Engineer: What surface does this binder cover?

Analyst: Mostly loops on a thioredoxin-like fold domain-containing protein from Pseudomonadota, with an aromatic patch beside a hydrophobic stretch. Every structure and outcome here comes from computation, not from an assay.

Engineer: The target is MMRFFLQRFLLVALLMASCAHASKINPALNFQFDGANAKEKNAVILILYTASYCHYCVRVKAEVFNHIADDPKYRNHIILREVIIDSENTLREFGGSIVDHPDFAKKRGVLIVPTLEIVNPNGHELAEPLVGAGISDFYGFYVEQRITDAVNQLNLEKNPS

The starting binder, an 88-residue minibinder, is MSKKKKGIFDKYFKNKEELEKLAKKLYEKYNLEKDDDGEVSIGEPPPNKGKIYINFMYKGKFVTLPVDEDATAEEIEEAVKEAIKLLD

Structure prediction before any mutation:
Amino acid sequence: MMRFFLQRFLLVALLMASCAHASKINPALNFQFDGANAKEKNAVILILYTASYCHYCVRVKAEVFNHIADDPKYRNHIILREVIIDSENTLREFGGSIVDHPDFAKKRGVLIVPTLEIVNPNGHELAEPLVGAGISDFYGFYVEQRITDAVNQLNLEKNPS
Amino acid sequence: MSKKKKGIFDKYFKNKEELEKLAKKLYEKYNLEKDDDGEVSIGEPPPNKGKIYINFMYKGKFVTLPVDEDATAEEIEEAVKEAIKLLD
């Protein structure tokens, strides 16, 4: 009797957790490929640095970055990747070497999370990095500002006066 | 017994008084603020990843700073100093 309700509730909770836990942010695998793709699309690359046990990272992913990943407004203008600075995951960096996520972050000077870096197809910064999470109501506006700045800068790089 | 490096999280996180002293020192010295929950998360990480996670607010920015689980109080202070340079 109580077991049936617990099983059904647990299944519903598991499904909700799976939907909420399903990251819409792909982990970084190949920045050379992402760079080529960004050049083709005239897009900027958003690198979100996170860690496995980062309370603020979970919050900003859920409130901001998962929505950006699905938003048609951004779909053709951005490539969004996650670098997990305390993981064993590997990636091909912009120059073609295979490194792990901690080494990639360390080489780029990322010590704290969340950090958002927005780069051109070659991995060069297009806007001031967004370091840390602000008060949650305004963080999304700061992210949108950085994207706008980066897109404008990318257009300047392609159409110098 | 081998002489182990004295980390502030000597595996069992039983010395709450030392952690509270370090947190108070760092918060006063560097004008750090508690996070949204009103706590410093210089506590034991839930699963062992070889890291501890220092959560704080500085100049309106919430950050997490991973450090090695065997870090000394001095190493933690130095890591905090380097982190706040990124927030200034």

Each step mutates the best design so far, the parent. Does Met57Lys make it bind more or less avidly?

Analyst: About equally, by prediction, so the parent stays. Neither side chain at this site on binder strand 2 holds a steady target contact.

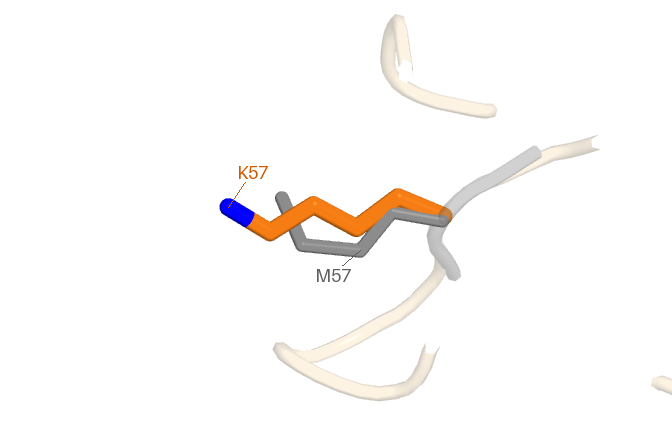
Met57Lys, with no target residue nearby; in close-ups, old side chains are gray, new ones orange and target residues blue. Each close-up shows one of several predicted models, with close polar atoms joined by dashes; only those that persist from model to model count as bonds in the text.

Engineer: Suppose Tyr53His, Thr64Ile and Leu87Lys are present. Is it a poorer binder?

Analyst: Yes, far poorer in the model, with no reliable placement. In the parent, binder Tyr53 lies against the target's own Tyr53, and Leu87 against target Ile112 and Val131. Thr64, on strand 3, touches target Cys54 and forms a backbone hydrogen bond with Val113. Any of the three mutations could be responsible.

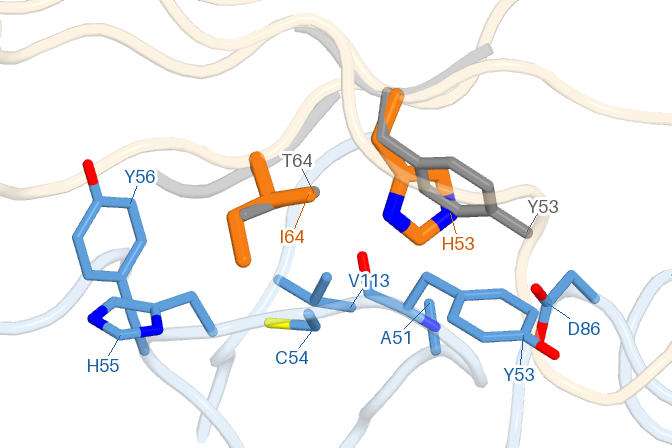
Thr64Ile and Tyr53His, overlaid on the parent's pose, near target Tyr53, Cys54 and Val113.

Engineer: Do Asp37Gln, Val63Trp and Pro66Tyr weaken it?

Analyst: Yes, predicted binding is far weaker, and the docking becomes uncertain. Loop residue Asp37 has no stable contact, but on strand 3 Val63 meets target Ile112 and Pro66 meets Ile85. Large aromatics may not fit there.

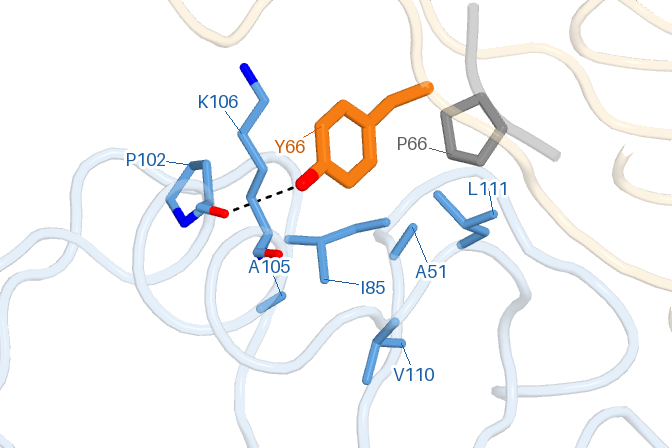
Pro66Tyr near target Ala51, Ile85 and Leu111.

Engineer: Is Asn15Asp more or less avid than the parent?

Analyst: More avid, as modelled, and it becomes the parent. This loop position makes no lasting target contact either way, so the contacts don't explain the gain.

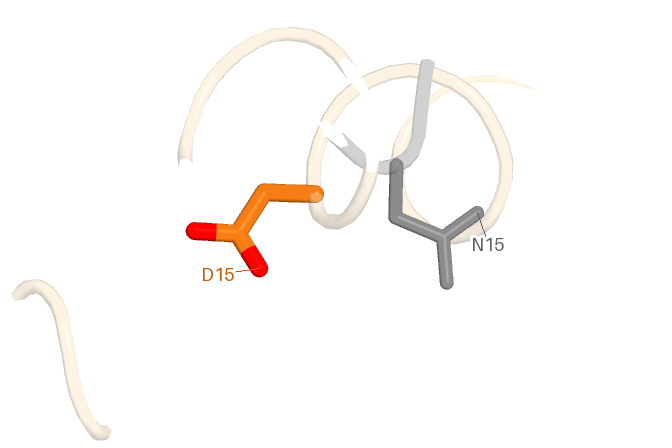
Asn15Asp, with the old binder overlaid on the new pose and no target residue nearby.

Engineer: Suppose we add Pro45Gly and Glu82Lys. Is binding poorer?

Analyst: No, it is predicted to be better, and both carry forward. On helix 3, Lys82 rests on target Leu111, which Glu82 only grazes. Position 45 stays out of contact, while neighbouring Pro46 leaves target Tyr53. Glycine may let that loop resettle, but the two effects can't be separated.

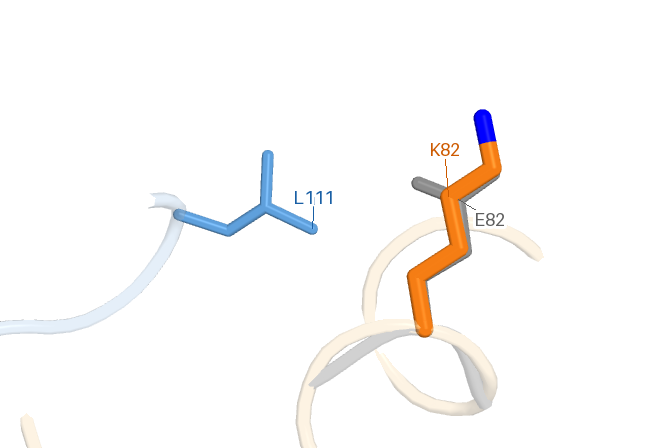
Glu82Lys beside target Leu111.

Engineer: Do Gly38Leu, Lys51Val and Val63Ala make it weaker?

Analyst: Yes, far weaker by prediction, with no dependable pose. The parent's Gly38 is a loop residue without steady contact, Lys51 on strand 2 brushes target Asp86, and Val63 touches Ile112. Losing a flexible glycine or a positive charge near an acid could matter, but no cause is isolated.

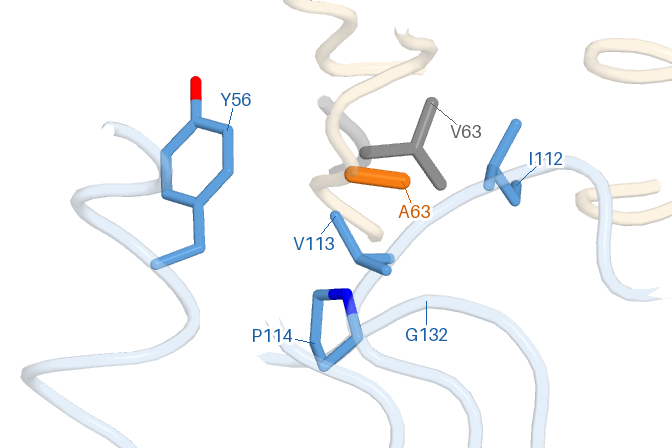
Val63Ala near target Ile112, Val113 and Pro114.

Engineer: Is binding more or less avid with Ile54Phe, Met57Lys and Ile84Val?

Analyst: More avid in the model, giving a new parent. Positions 54 on strand 2 and 84 on helix 3 stay off the target, and Lys57 gives up a contact that Met57 by now has with target Ile135. The gains lie in a binder loop: Pro47 reaches target Glu88, and Glu44 and Asn48 form hydrogen bonds to target Tyr53 and Asp86, respectively. Repacking within the binder may reposition that loop.

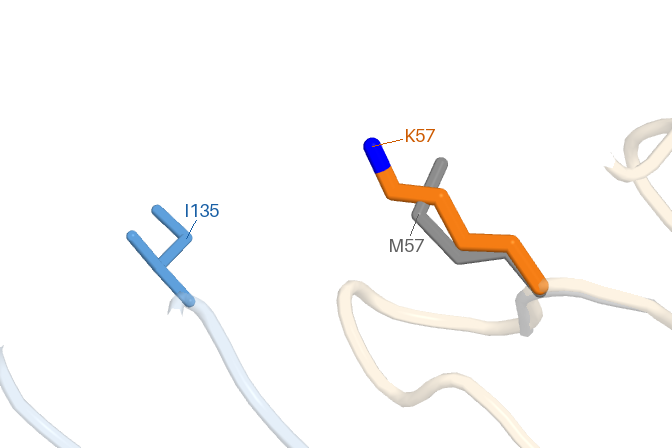
Met57Lys beside target Ile135.

Engineer: Suppose Lys16Glu and Thr64Ile are present. Is it poorer?

Analyst: Yes, much poorer as computed, and no trustworthy complex emerges. Lys16, on helix 2, has no steady target contact, which makes Thr64Ile the likelier cause. Isoleucine's extra bulk could disturb the backbone pairing with target Val113.

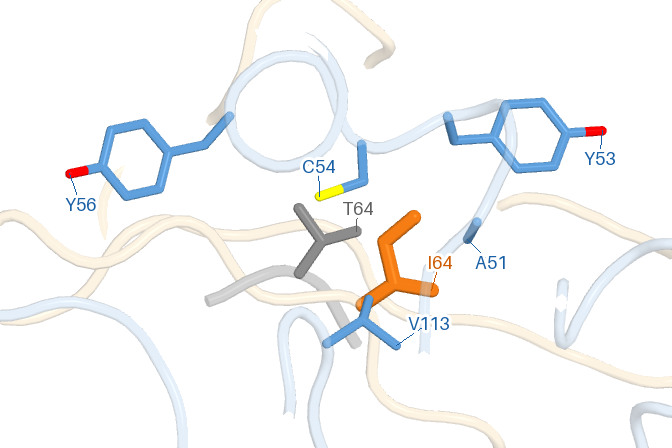
Thr64Ile near target Tyr53, Cys54 and Val113.

Engineer: Does Lys82Glu weaken it?

Analyst: No, the prediction is about equivalent, so Lys82 stays. Here glutamate also lies against target Leu111. The carbon stem that both side chains share probably supplies the contact, whatever the charge.

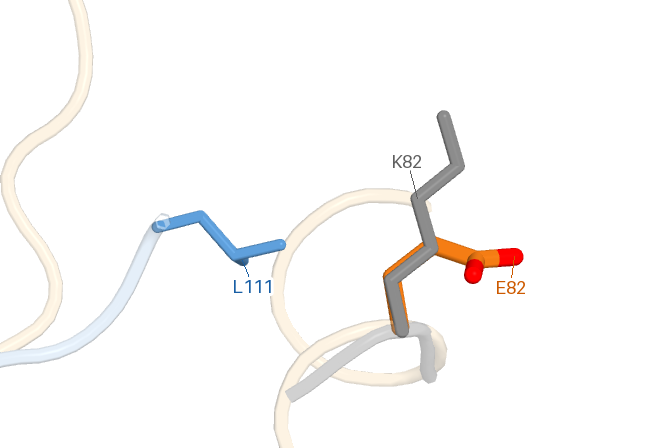
Lys82Glu beside target Leu111.

Engineer: Is a variant with Pro66His and Ala83Ile more or less avid?

Analyst: Far less avid, by prediction, and its position on the target is unresolved. The parent's Pro66 sits against target Ile85, and Ala83, on helix 3, against Ile112. Both replacements are larger, so either could crowd the interface.

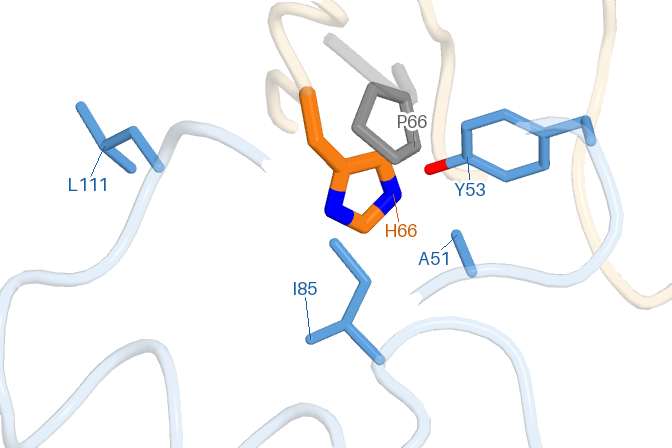
Pro66His near target Tyr53, Ile85 and Leu111.

Engineer: Suppose only Ala83Val is present. Is that poorer?

Analyst: Yes, far poorer in the model. Valine still touches target Ile112, but binder Leu65 and Leu86 lose target Leu111, and binder Phe62 loses Ala133. Its added methyl groups seem to wedge the surfaces apart, which would also fit the result with isoleucine.

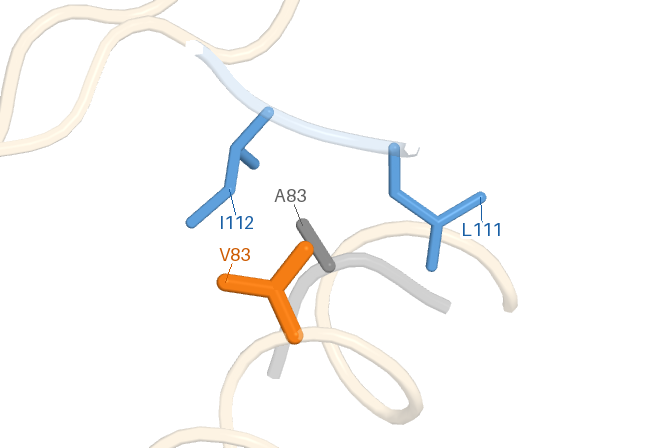
Ala83Val beside target Leu111 and Ile112.

Engineer: Does Asn48Ile make it weaker?

Analyst: Yes, predicted binding is weaker. In the parent's loop, Asn48 hydrogen-bonds to target Ser52 and Asp86 and leans on Tyr53. Isoleucine keeps none of this, and binder Pro47 also leaves Glu88. This polar patch appears to need a side chain capable of hydrogen bonding.

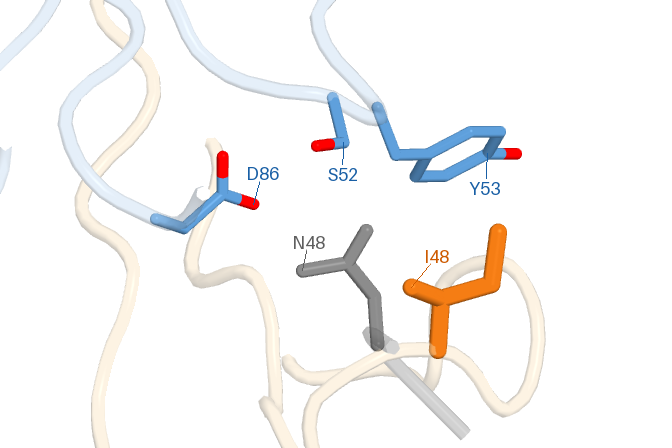
Asn48Ile near target Ser52, Tyr53 and Asp86.

Engineer: Is Thr64Phe more or less avid?

Analyst: Far less avid as modelled, with no credible pose. This mutation alone shows that the position is sensitive. Thr64 fits against target Cys54 and Val113, and a phenyl ring probably keeps the backbones too far apart to pair.

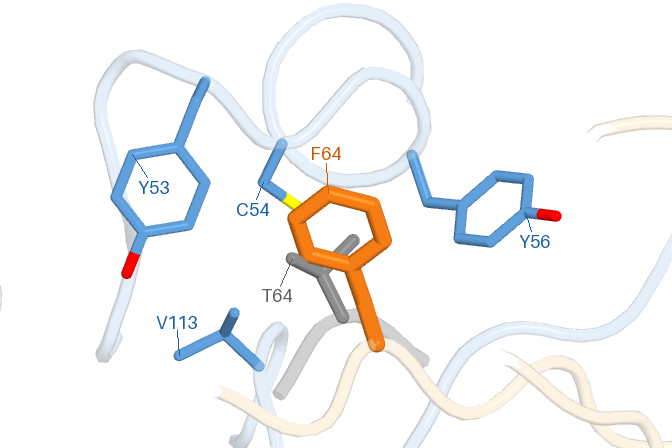
Thr64Phe near target Cys54, Tyr56 and Val113.

Engineer: Suppose we combine Asp37Ser, Lys51Asp and Thr64Ile. Is it poorer?

Analyst: Yes, far poorer by prediction, again without a settled placement. The parent's Asp37 skims target His55, and Lys51 lies against Asp86, which could repel an aspartate. Thr64Ile may be enough by itself, since every variant carrying it has fared badly, but it always comes with other mutations.

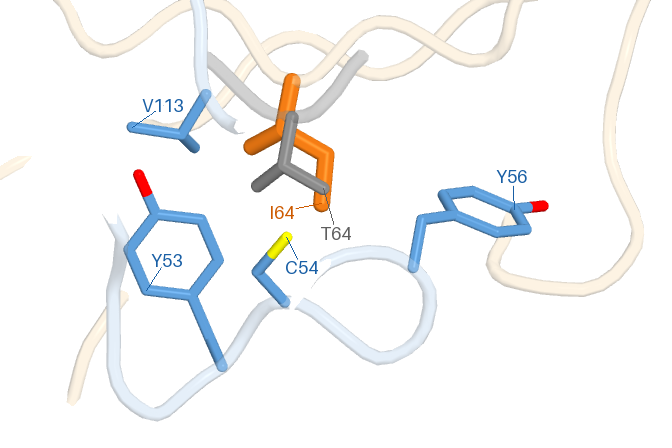
Thr64Ile beside target Cys54, Tyr56 and Val113.

Engineer: Do Gly43Ile and Tyr53Leu weaken it?

Analyst: No, computed binding is about the same, and the parent stays. Ile43, on strand 1, turns a glancing contact with target Tyr53 into real packing. Leu53 keeps contact with that ring but loses the hydrogen bond to target Asp86. Binder Thr64 and Pro66 also reach the ring, while Asp35, Glu44 and Pro47 lose contacts. Gains and losses seem to cancel.

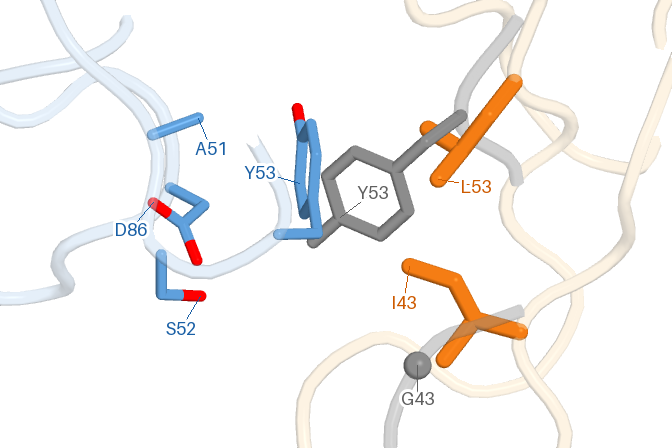
Tyr53Leu and Gly43Ile near target Ser52, Tyr53 and Asp86.

Engineer: Is binding more or less avid with Asp10Gly, Pro47Arg and Val63Ala?

Analyst: More avid, by prediction, and all three are kept. Loop position 10 stays off the target, and Arg47 trades proline's contact with target Glu88 for a light touch on Ser52. Binder Ser41 gains a hydrogen bond to target Tyr53 as Glu44 loses its own, and Asn48 shifts its bonding to the backbone of Ser52. No single mutation can take the credit. Ala63 still reaches target Ile112, so the earlier setback with Val63Ala probably reflects its companions or that parent.

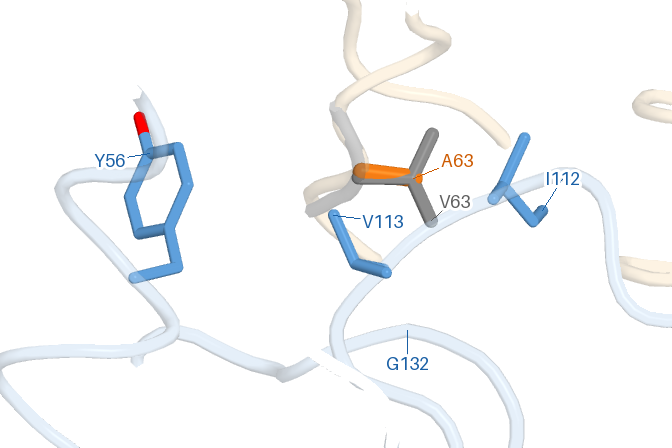
Val63Ala near target Tyr56, Ile112 and Val113.

Engineer: Which design comes out best overall?

Analyst: That one, with a confidently modelled interface and far better predicted binding than the start. It carries Asp10Gly, Asn15Asp, Pro45Gly, Pro47Arg, Ile54Phe, Met57Lys, Val63Ala, Glu82Lys and Ile84Val.

Its sequence is MSKKKKGIFGKYFKDKEELEKLAKKLYEKYNLEKDDDGEVSIGEGPRNKGKIYFNFKYKGKFATLPVDEDATAEEIEEAVKKAVKLLD

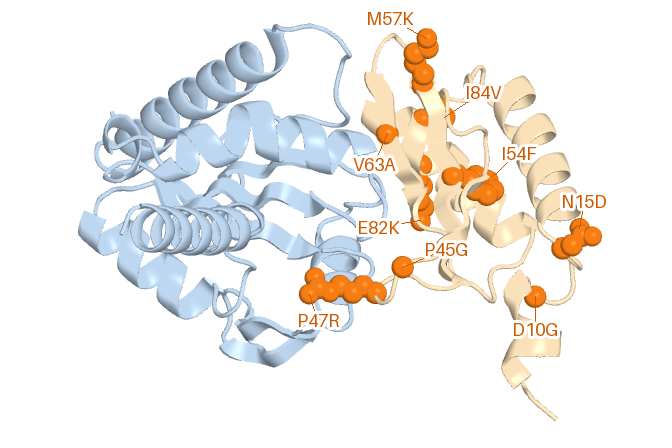
The final complex, with the target pale blue, the binder pale orange and side chains that differ from the start as orange spheres.

Engineer: What does this target want from a binder?

Analyst: The predictions favor a closely fitting strand, with binder Phe62 and Thr64 bonded backbone to backbone with target Ala133 and Val113. Phe62 lays its ring on target Tyr56 and Ile135, and Pro66 meets Ile85. Binder leucines 65, 86 and 87 cover the hydrophobic patch of target Leu111, Ile112 and Val131, helped by a small residue at 63 and alanine at 83. Position 82 accepts either charge.

Around target Ser52, Tyr53, His55, Tyr56 and Asp86, they favor hydrogen-bonding partners: binder Asp35, Asp37, Ser41, Asn48, Lys51 and Tyr53, although Tyr53 can give way to leucine alongside Ile43. They argue against added bulk at binder positions 64 and 83, a hydrophobic residue at 48 and, less certainly, large rings at 63 and 66.